# Substitutions in a minibinder against an Erysipelothrix GNAT-family acetyltransferase

Target, the Erysipelothrix acetyltransferase: MITIQTTTIEQVLPIRHKAMYPDGPITLAQTEDDLHATHYGLFIDQQCLSVITAVDHDDTIQLRKFATLPSLQNQGYGSMLLSHVLSLYNGRIILNARTSKISYYKRFGFRQTNQTFTRNDIDYCIMEVLR

Starting binder, 77 residues: NDVDNMSEEEKEKKIKELLERAAELAKEAKRRGYDKASDWGIRLILLIIYLYKEGGNLKILVVWARVVIERLEKALQ

Modelled complex:
């Protein structure tokens, strides 16, 4: 049975680690805002497979650290989680998208802003949606 | 952000100071019967210690420790 619910930083860190930082220590997966942020997970039974974090910046929600277990990527679990989480918020929602993922996020209603940056030789665009 | 101006040694001292304060607050929360708040605080104290031993980012750990204190103080209001 698939469920989507809030979860703990202890559940989130290992998923981020495996999906985003597999060649480094788990400490690379933490963020400064993690204990103030709201974490969401998609579970099959009791097993967390995909996670995303929502950081509240007053009138804007920033989504970050969207990660799905590598063996389970490209099976719609991440999209299912993202759709559900977007339904929970009203107002401005933003995220930092790699340029290769802009088309993916457009399917969920995000549009590019003119804010771009490069970090570690990877190009990003800030994308937003108003709900 | 005042943490950006701390040396690594200052951050380590601050983490110890903050975790000691958080432990005192978790103990007081337990004494007053706020078991959920106390349990949450202890879990996060142990997580911070674990990540510190794993070479975690000291700035992030100072910020996390402050959040633990803030929430425990609110629970004790």
């Amino acid at each position: 049975m698939i469920t989507i619910q809030t979860t703990t930083i202890e559940q989130v860190l290992p998923i981020r680690h495996k999906a985003m930082y597999p060649d480094g220590p788990i400490t690379l997966a933490q963020t400064e805002d993690d204990l103030h942020a709201t974490h969401y997970g998609l579970f099959i039974d009791q097993q967390c497979l995909s996670v995303i974090t929502a950081v509240d910046h007053d009138d804007t929600i920033q989504l970050r650290k969207f990660a799905t277990l590598p063996s389970l990527q490209n099976q719609g679990y991440g999209s299912m989680l993202l759709s559900h989480v977007l339904s929970l918020y009203n107002g401005r929602i933003i995220l930092n998208a790699r340029t290769s993922k802009i088309s993916y996020y457009k399917r969920f209603g995000f549009r590019q802003t003119n804010q771009t940056f490069t970090r570690n030789d990877i190009d990003y665009c800030i994308m937003e949606v108003l709900r | 952000n005042d943490v950006d101006n701390m040396s690594e040694e200052e951050k380590e001292k601050k983490i110890k100071e903050l975790l000691e304060r958080a432990a005192e607050l978790a103990k007081e929360a337990k004494r007053r019967g706020y078991d959920k708040a106390s349990d949450w605080g202890i879990r996060l104290i142990l997580l911070i210690i674990y990540l510190y031993k794993e070479g975690g980012n000291l700035k992030i750990l100072v910020v996390w420790a402050r959040v633990v204190i803030e929430r425990l103080e609110k629970a004790l209001q």

The target site comprised helical residues Ile9, Glu10, Leu13, Ile26, Thr27, Asp34, Leu35 and His36, with Thr8, Gln30, Thr31 and Glu32 in loops. All structures and binding outcomes here were computed, and none was measured.

From the binder's second helix, Arg43 formed a salt bridge with target Glu10, while Leu44, Leu47 and Leu51 met Leu35, Glu10 and Thr27, respectively. From its third helix, Lys59 paired with target Glu32, and Ile60, Val63, Trp64 and Val67 covered much of the stretch from Gln30 to His36. Binder Trp64 and Arg71 also hydrogen-bonded to the target backbone.

Each round made substitutions in the parent sequence, the best binder up to that point, and was judged against it.

## Leu47→Phe/Tyr52→Phe

This variant was predicted to be a severely compromised binder. Leu47 had rested against target Glu10, and Phe47 reached Ile9 and Leu13 as well, while binder Leu51 shifted from Thr27 to Leu13. Position 52 had no lasting target contact in either form. The ring may have displaced neighboring packing, although its effect was not isolated.

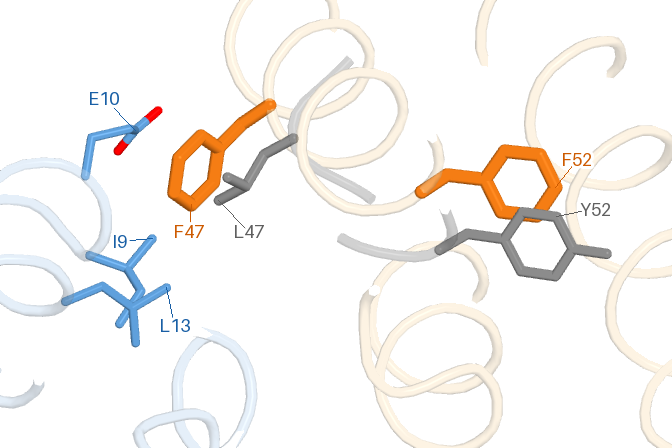
Leu47→Phe/Tyr52→Phe near target Ile9, Glu10 and Leu13, with old side chains gray, new ones orange and target residues blue. The close-ups each come from a single predicted structure, whose polar contacts are dashed; only those that persist from model to model count as bonds in the text.

## Tyr34→Asn/Arg71→Lys

The takeaway for this pair was improved predicted binding, and it became the parent sequence. Lys71, in the third helix, kept the positive charge and the hydrogen bond to the target's Leu35 backbone. Binder loop position 34 stayed out of regular contact. The contacts did not explain the gain or assign it to either substitution.

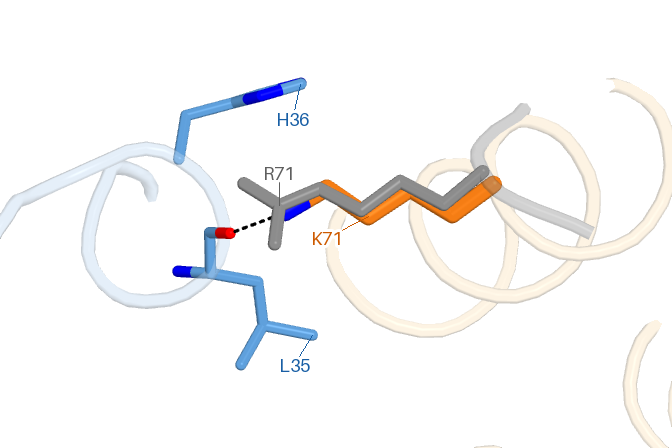
Arg71→Lys beside target Leu35 and His36.

## Arg43→Met/Gly55→Ala

These substitutions sent predicted binding far below that of the parent sequence. Arg43 had paired with target Glu10, and loop residue Gly55 had grazed Thr27; the variant could not be placed reliably. Methionine cannot form a salt bridge, a plausible cause, though replacing glycine may also have strained the loop.

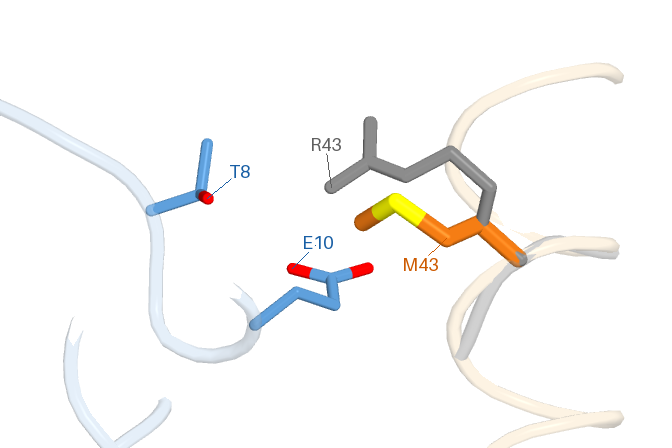
Arg43→Met laid onto the earlier design's pose, with target Thr8 and Glu10.

## Leu47→Val/Ile60→Arg

The variant behaved as a much poorer binder in the prediction. No dependable arrangement replaced Leu47's contact with target Glu10 or Ile60's with Gln30, Thr31 and Glu32. Valine has less reach than leucine, and arginine put a long, charged chain where a compact hydrophobic one had fitted. Either could have been responsible.

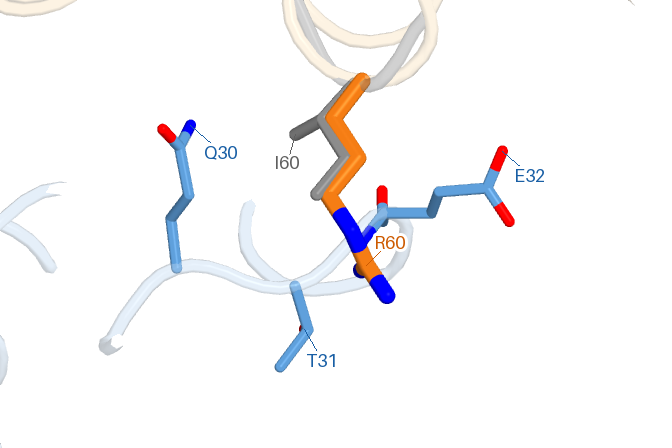
Ile60→Arg laid onto the earlier design's pose, with target Gln30, Thr31 and Glu32.

## Arg43→Tyr/Ile60→Ala

Here, predicted binding deteriorated sharply, and the binder's position became uncertain. Tyrosine offered no positive charge to target Glu10, while alanine removed most of the side chain that had lain along the Gln30–Glu32 loop. Both interface helices probably lost a foothold.

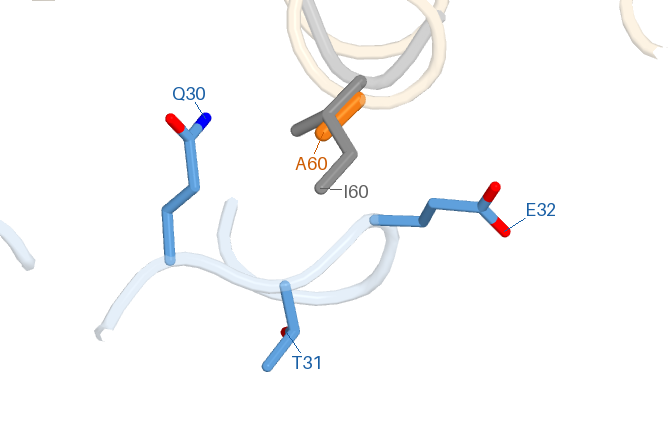
Ile60→Ala with target Gln30, Thr31 and Glu32.

## Leu47→Ala/Leu61→Val

Computed binding was far down on the parent sequence, with no trustworthy model of the complex. Alanine likely left a gap where Leu47 had met target Glu10. Leu61 had only brushed Gln30, but valine, which favors helices less, might have unsettled the binder's third helix.

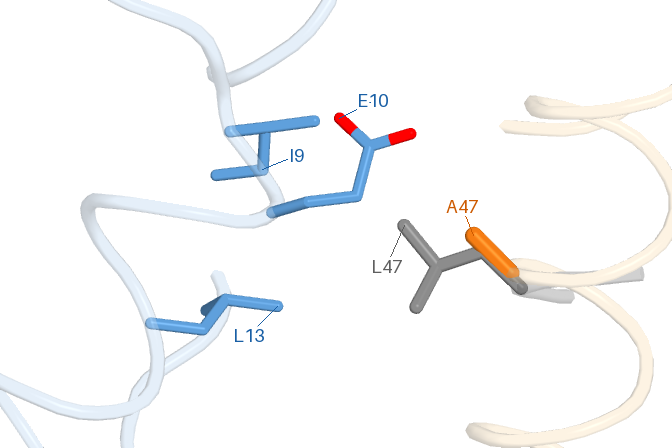
Leu47→Ala laid onto the earlier design's pose, with target Ile9, Glu10 and Leu13.

## Leu47→Ala/Val63→His

This variant was also modelled as a badly compromised binder and lacked a reliable placement. Besides shortening position 47, it put a polar ring where Val63 had touched target Glu32. The recurrence of Ala47 cast suspicion on that substitution and left histidine's own effect unknown.

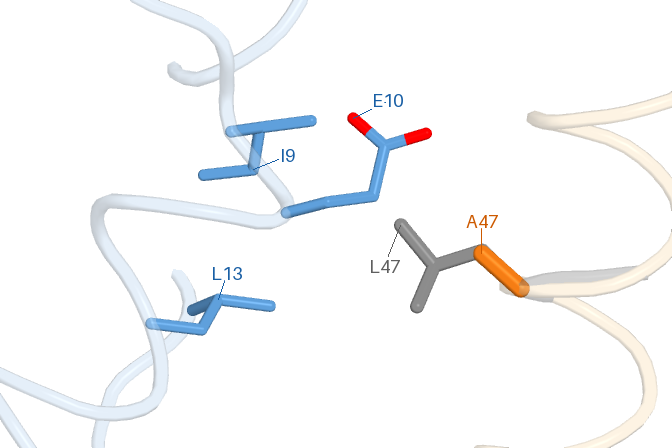
Leu47→Ala laid onto the earlier design's pose, near target Ile9, Glu10 and Leu13.

## Lys14→Glu/Lys36→Arg

Predicted binding held about steady, and the parent sequence was retained. Binder positions 14 and 36, in the first and second helices, made no persistent target contact before or after. That probably explains why even a charge reversal at 14 was tolerated.

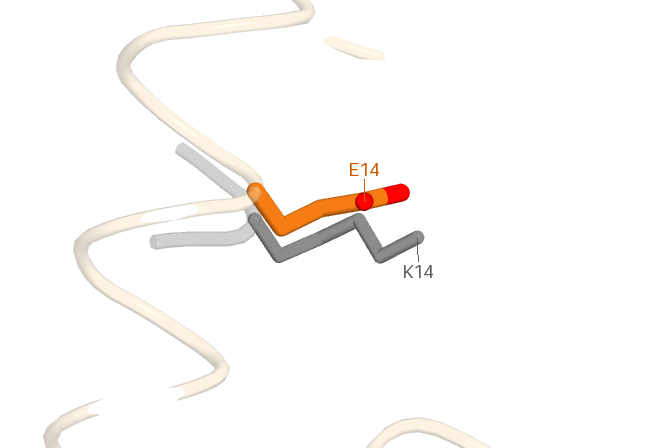
Lys14→Glu, with no target residue close enough to be drawn.

## Leu47→Trp/Ile60→Ser

With this pair, predicted binding fell steeply and no clear docking emerged. Tryptophan may have been too bulky for Leu47's place beside target Glu10, and small, polar serine could supply little of Ile60's hydrophobic surface against the Gln30–Glu32 loop.

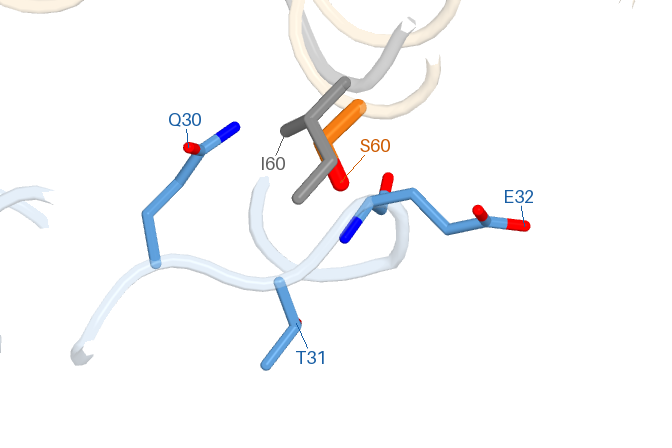
Ile60→Ser with target Gln30, Thr31 and Glu32.

## Ile60→Gln/Val68→Tyr

The model treated this variant as a far weaker binder and could not position it with confidence. Glutamine's flexible, polar chain may have fitted the target's Gln30–Glu32 loop less well than isoleucine. Tyr68 also added considerable bulk where valine had only skimmed target Leu35.

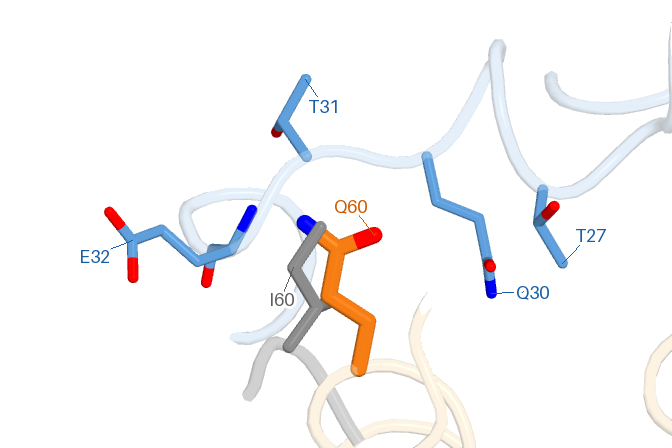
Ile60→Gln with target Thr27, Gln30, Thr31 and Glu32.

## Leu46→Lys/Val63→Ile

The computed result was improved binding, and both substitutions were carried into the parent sequence. Ile63 kept valine's contact with target Glu32, and its extra carbon may have filled that space better. Lys46, in the second helix, made no regular contact but added positive charge opposite an acidic site. Neither contribution was isolated.

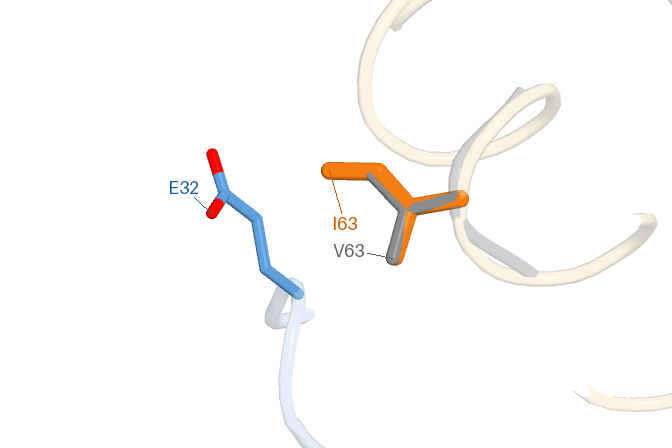
Val63→Ile against target Glu32.

## Leu51→Ile/Ile60→Ala

Predicted binding dropped far below the new parent sequence. In that parent, Leu51 met target Thr27 and Gln30, and Leu47 met Glu10 and Leu13. Ile51 made only glancing contacts, Ala60 no longer reached Thr31, and Leu47 lost Leu13. A new backbone hydrogen bond between binder Asn57 and target Gln30 apparently could not offset the looser packing.

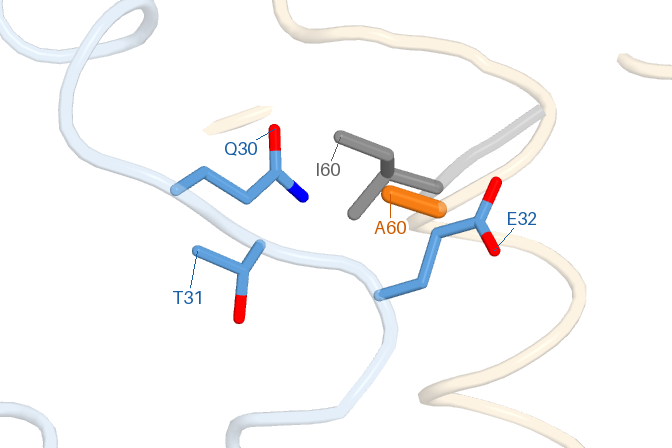
Ile60→Ala beside target Gln30, Thr31 and Glu32.

## Arg43→Lys/Lys71→Thr

This variant was predicted to be a greatly weakened binder. Lys43 still touched target Glu10 but formed no salt bridge, suggesting that arginine's reach and geometry mattered beyond its charge. Thr71, presumably too short, lost the hydrogen bond to the Leu35 backbone. Binder Leu51 also lost Gln30.

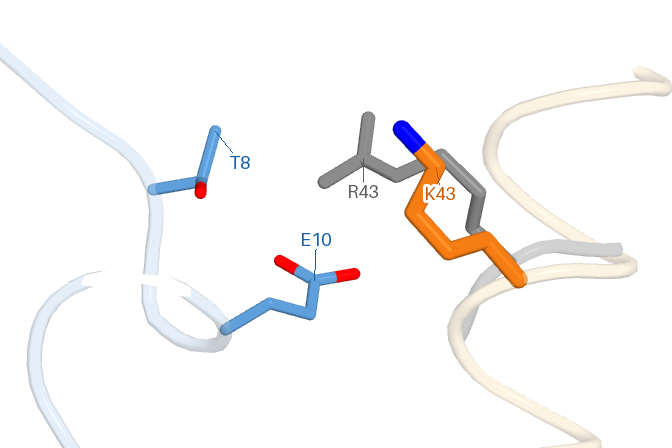
Arg43→Lys with target Thr8 and Glu10.

## Arg43→Lys/Ile60→Ser

The prediction here was a steep deterioration in binding. Lys43 again met target Glu10 without a salt bridge, and Ser60 kept Glu32 while giving up Gln30 and Thr31. Binder Trp64 gained contact with Glu32, but Leu47 lost Glu10. Both helices thus appeared less well seated.

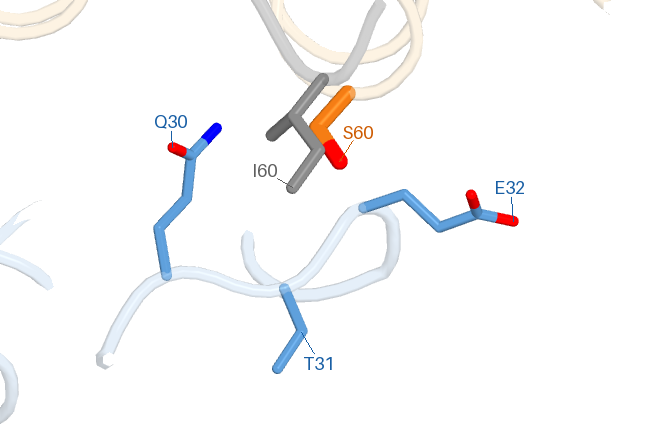
Ile60→Ser near target Gln30, Thr31 and Glu32.

## Leu51→His/Glu54→Asp

Modelled binding was far lower than for the parent sequence, and the binder docked differently. Leu51 had met target Thr27 and Gln30, with Glu54 grazing Thr27. His51 instead lay against Gly76 and Ser79, hydrogen-bonding to the latter, and Asp54 brushed Asn74. The move suggested a weakened original fit more than a useful alternative site.

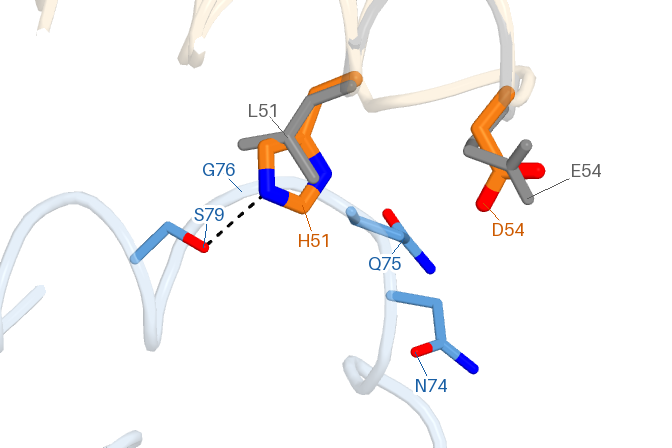
Leu51→His/Glu54→Asp with the old binder laid onto the new pose, near target Asn74, Gln75, Gly76 and Ser79.

## Leu51→Tyr/Asn57→Glu

The variant behaved as a much poorer binder in the computation. Tyr51 kept target Thr27 and Gln30 and added Leu13 and Ile26, but binder Leu47 lost Leu13, as though the ring had crowded it out. Loop position 57 still only grazed Gln30, although its new negative charge might have been unfavorable near this acidic site.

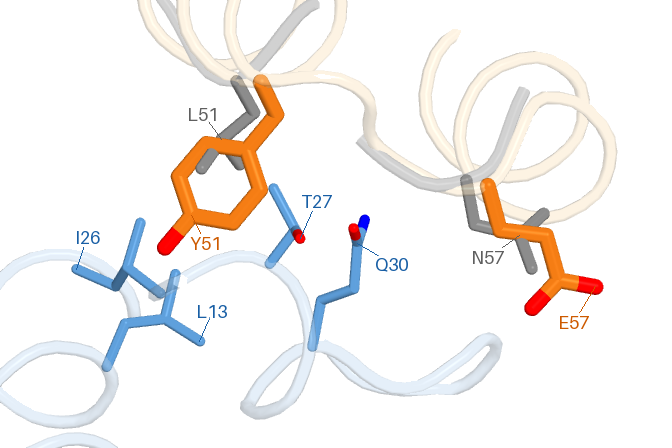
Leu51→Tyr/Asn57→Glu with target Leu13, Ile26, Thr27 and Gln30.

## Asp4→Glu/Leu51→Phe

Predicted binding deteriorated, though less than in the preceding round. Position 4, in a loop, had no stable target contact. Phe51 extended to target Leu13 and Ile26 as tyrosine had, and binder Asn57 gained a backbone hydrogen bond with Gln30. However, Leu47 lost Glu10 and Trp64 lost Ile9, so the ring seemed to gain its contacts at the expense of others.

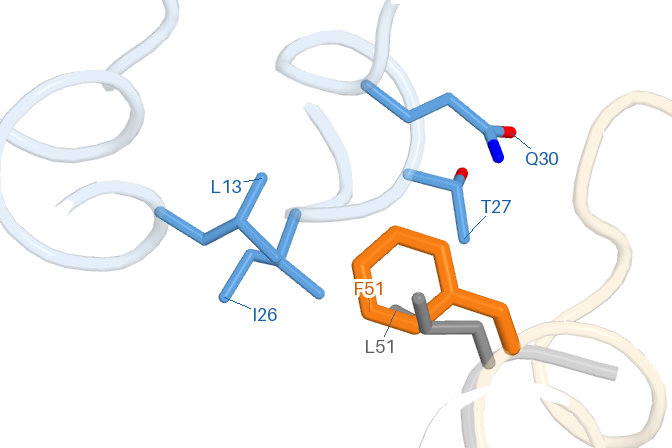
Leu51→Phe with target Leu13, Ile26, Thr27 and Gln30.

## Leu47→Trp/Leu51→Ile

This pair took predicted binding far down and left no credible docking. The leucines, a helical turn apart, had spanned target Glu10, Leu13, Thr27 and Gln30. Both replacements were hydrophobic, which suggested that side-chain shape also mattered on this face.

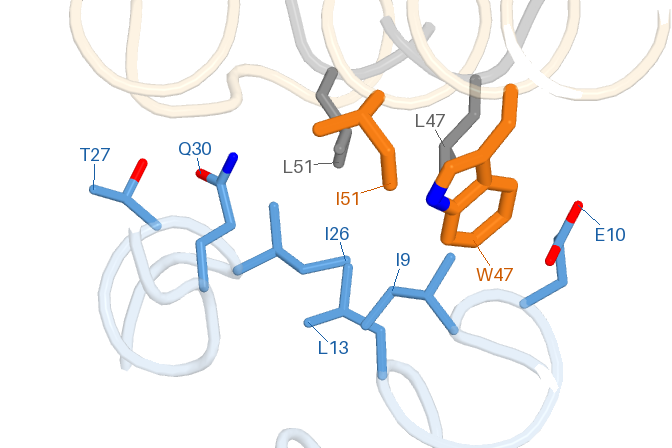
Leu47→Trp/Leu51→Ile with target Ile9, Glu10, Leu13, Ile26, Thr27 and Gln30.

## Ile60→Lys/Leu61→Val

This variant was predicted to be a severely compromised binder, with its placement unresolved. Ile60 had lain along the target's Gln30–Glu32 loop, and Leu61 had lightly touched Gln30. Lysine might have complemented Glu32, but like arginine it probably suited the close packing poorly. Val61 could also have contributed.

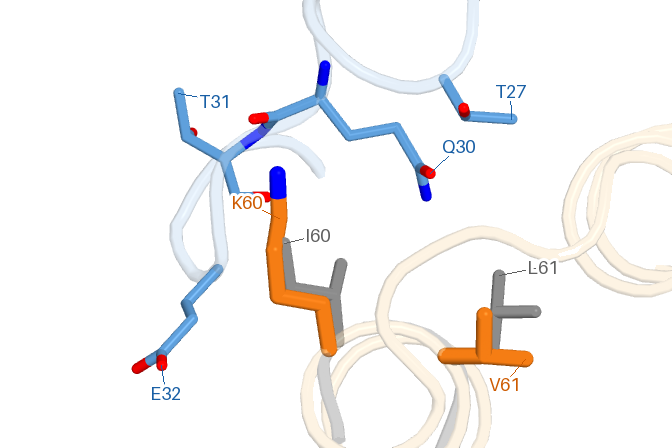
Ile60→Lys/Leu61→Val laid onto the earlier design's pose, with target Thr27, Gln30, Thr31 and Glu32.

## The resulting design

The best design carried Tyr34→Asn/Leu46→Lys/Val63→Ile/Arg71→Lys. It was predicted to bind better than the start, with a confidently modelled interface.

Final sequence: NDVDNMSEEEKEKKIKELLERAAELAKEAKRRGNDKASDWGIRLIKLIIYLYKEGGNLKILVIWARVVIEKLEKALQ

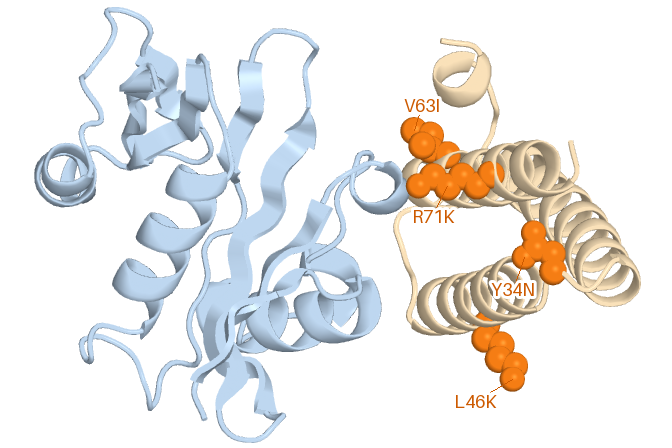
The whole final complex, with the target pale blue, the binder pale orange and side chains that differ from the start as orange spheres.

## What this target wants from a binder

The predictions favored medium-sized aliphatic side chains flanked by positive charges. On the binder's second helix, that meant Arg43 for the salt bridge to target Glu10, Leu47 against Glu10 and Leu13, and Leu51 against Thr27 and Gln30. On the third, it meant Ile60 along the Gln30–Glu32 loop, isoleucine or valine at 63 against Glu32, and lysine or arginine at 71 to reach the Leu35 backbone.

Binder Leu44, Lys59, Trp64 and Val67 were never varied but also carried the modelled interface. Leu44 and Val67 covered target Leu35, with Val67 also meeting His36, and Lys59 paired with Glu32. Trp64 spanned Ile9, Gln30, Asp34 and Leu35 while hydrogen-bonding to the Thr31 backbone.

The predictions argued against replacing Arg43, even with lysine; against rings, shorter chains or altered branching in place of Leu47 and Leu51; and against small, polar or charged residues at 60. Because substitutions always came in pairs, these preferences were inferred from recurring patterns. Both predicted gains combined a conservative substitution at the interface with another outside it, and both preserved the existing contacts at the changed positions.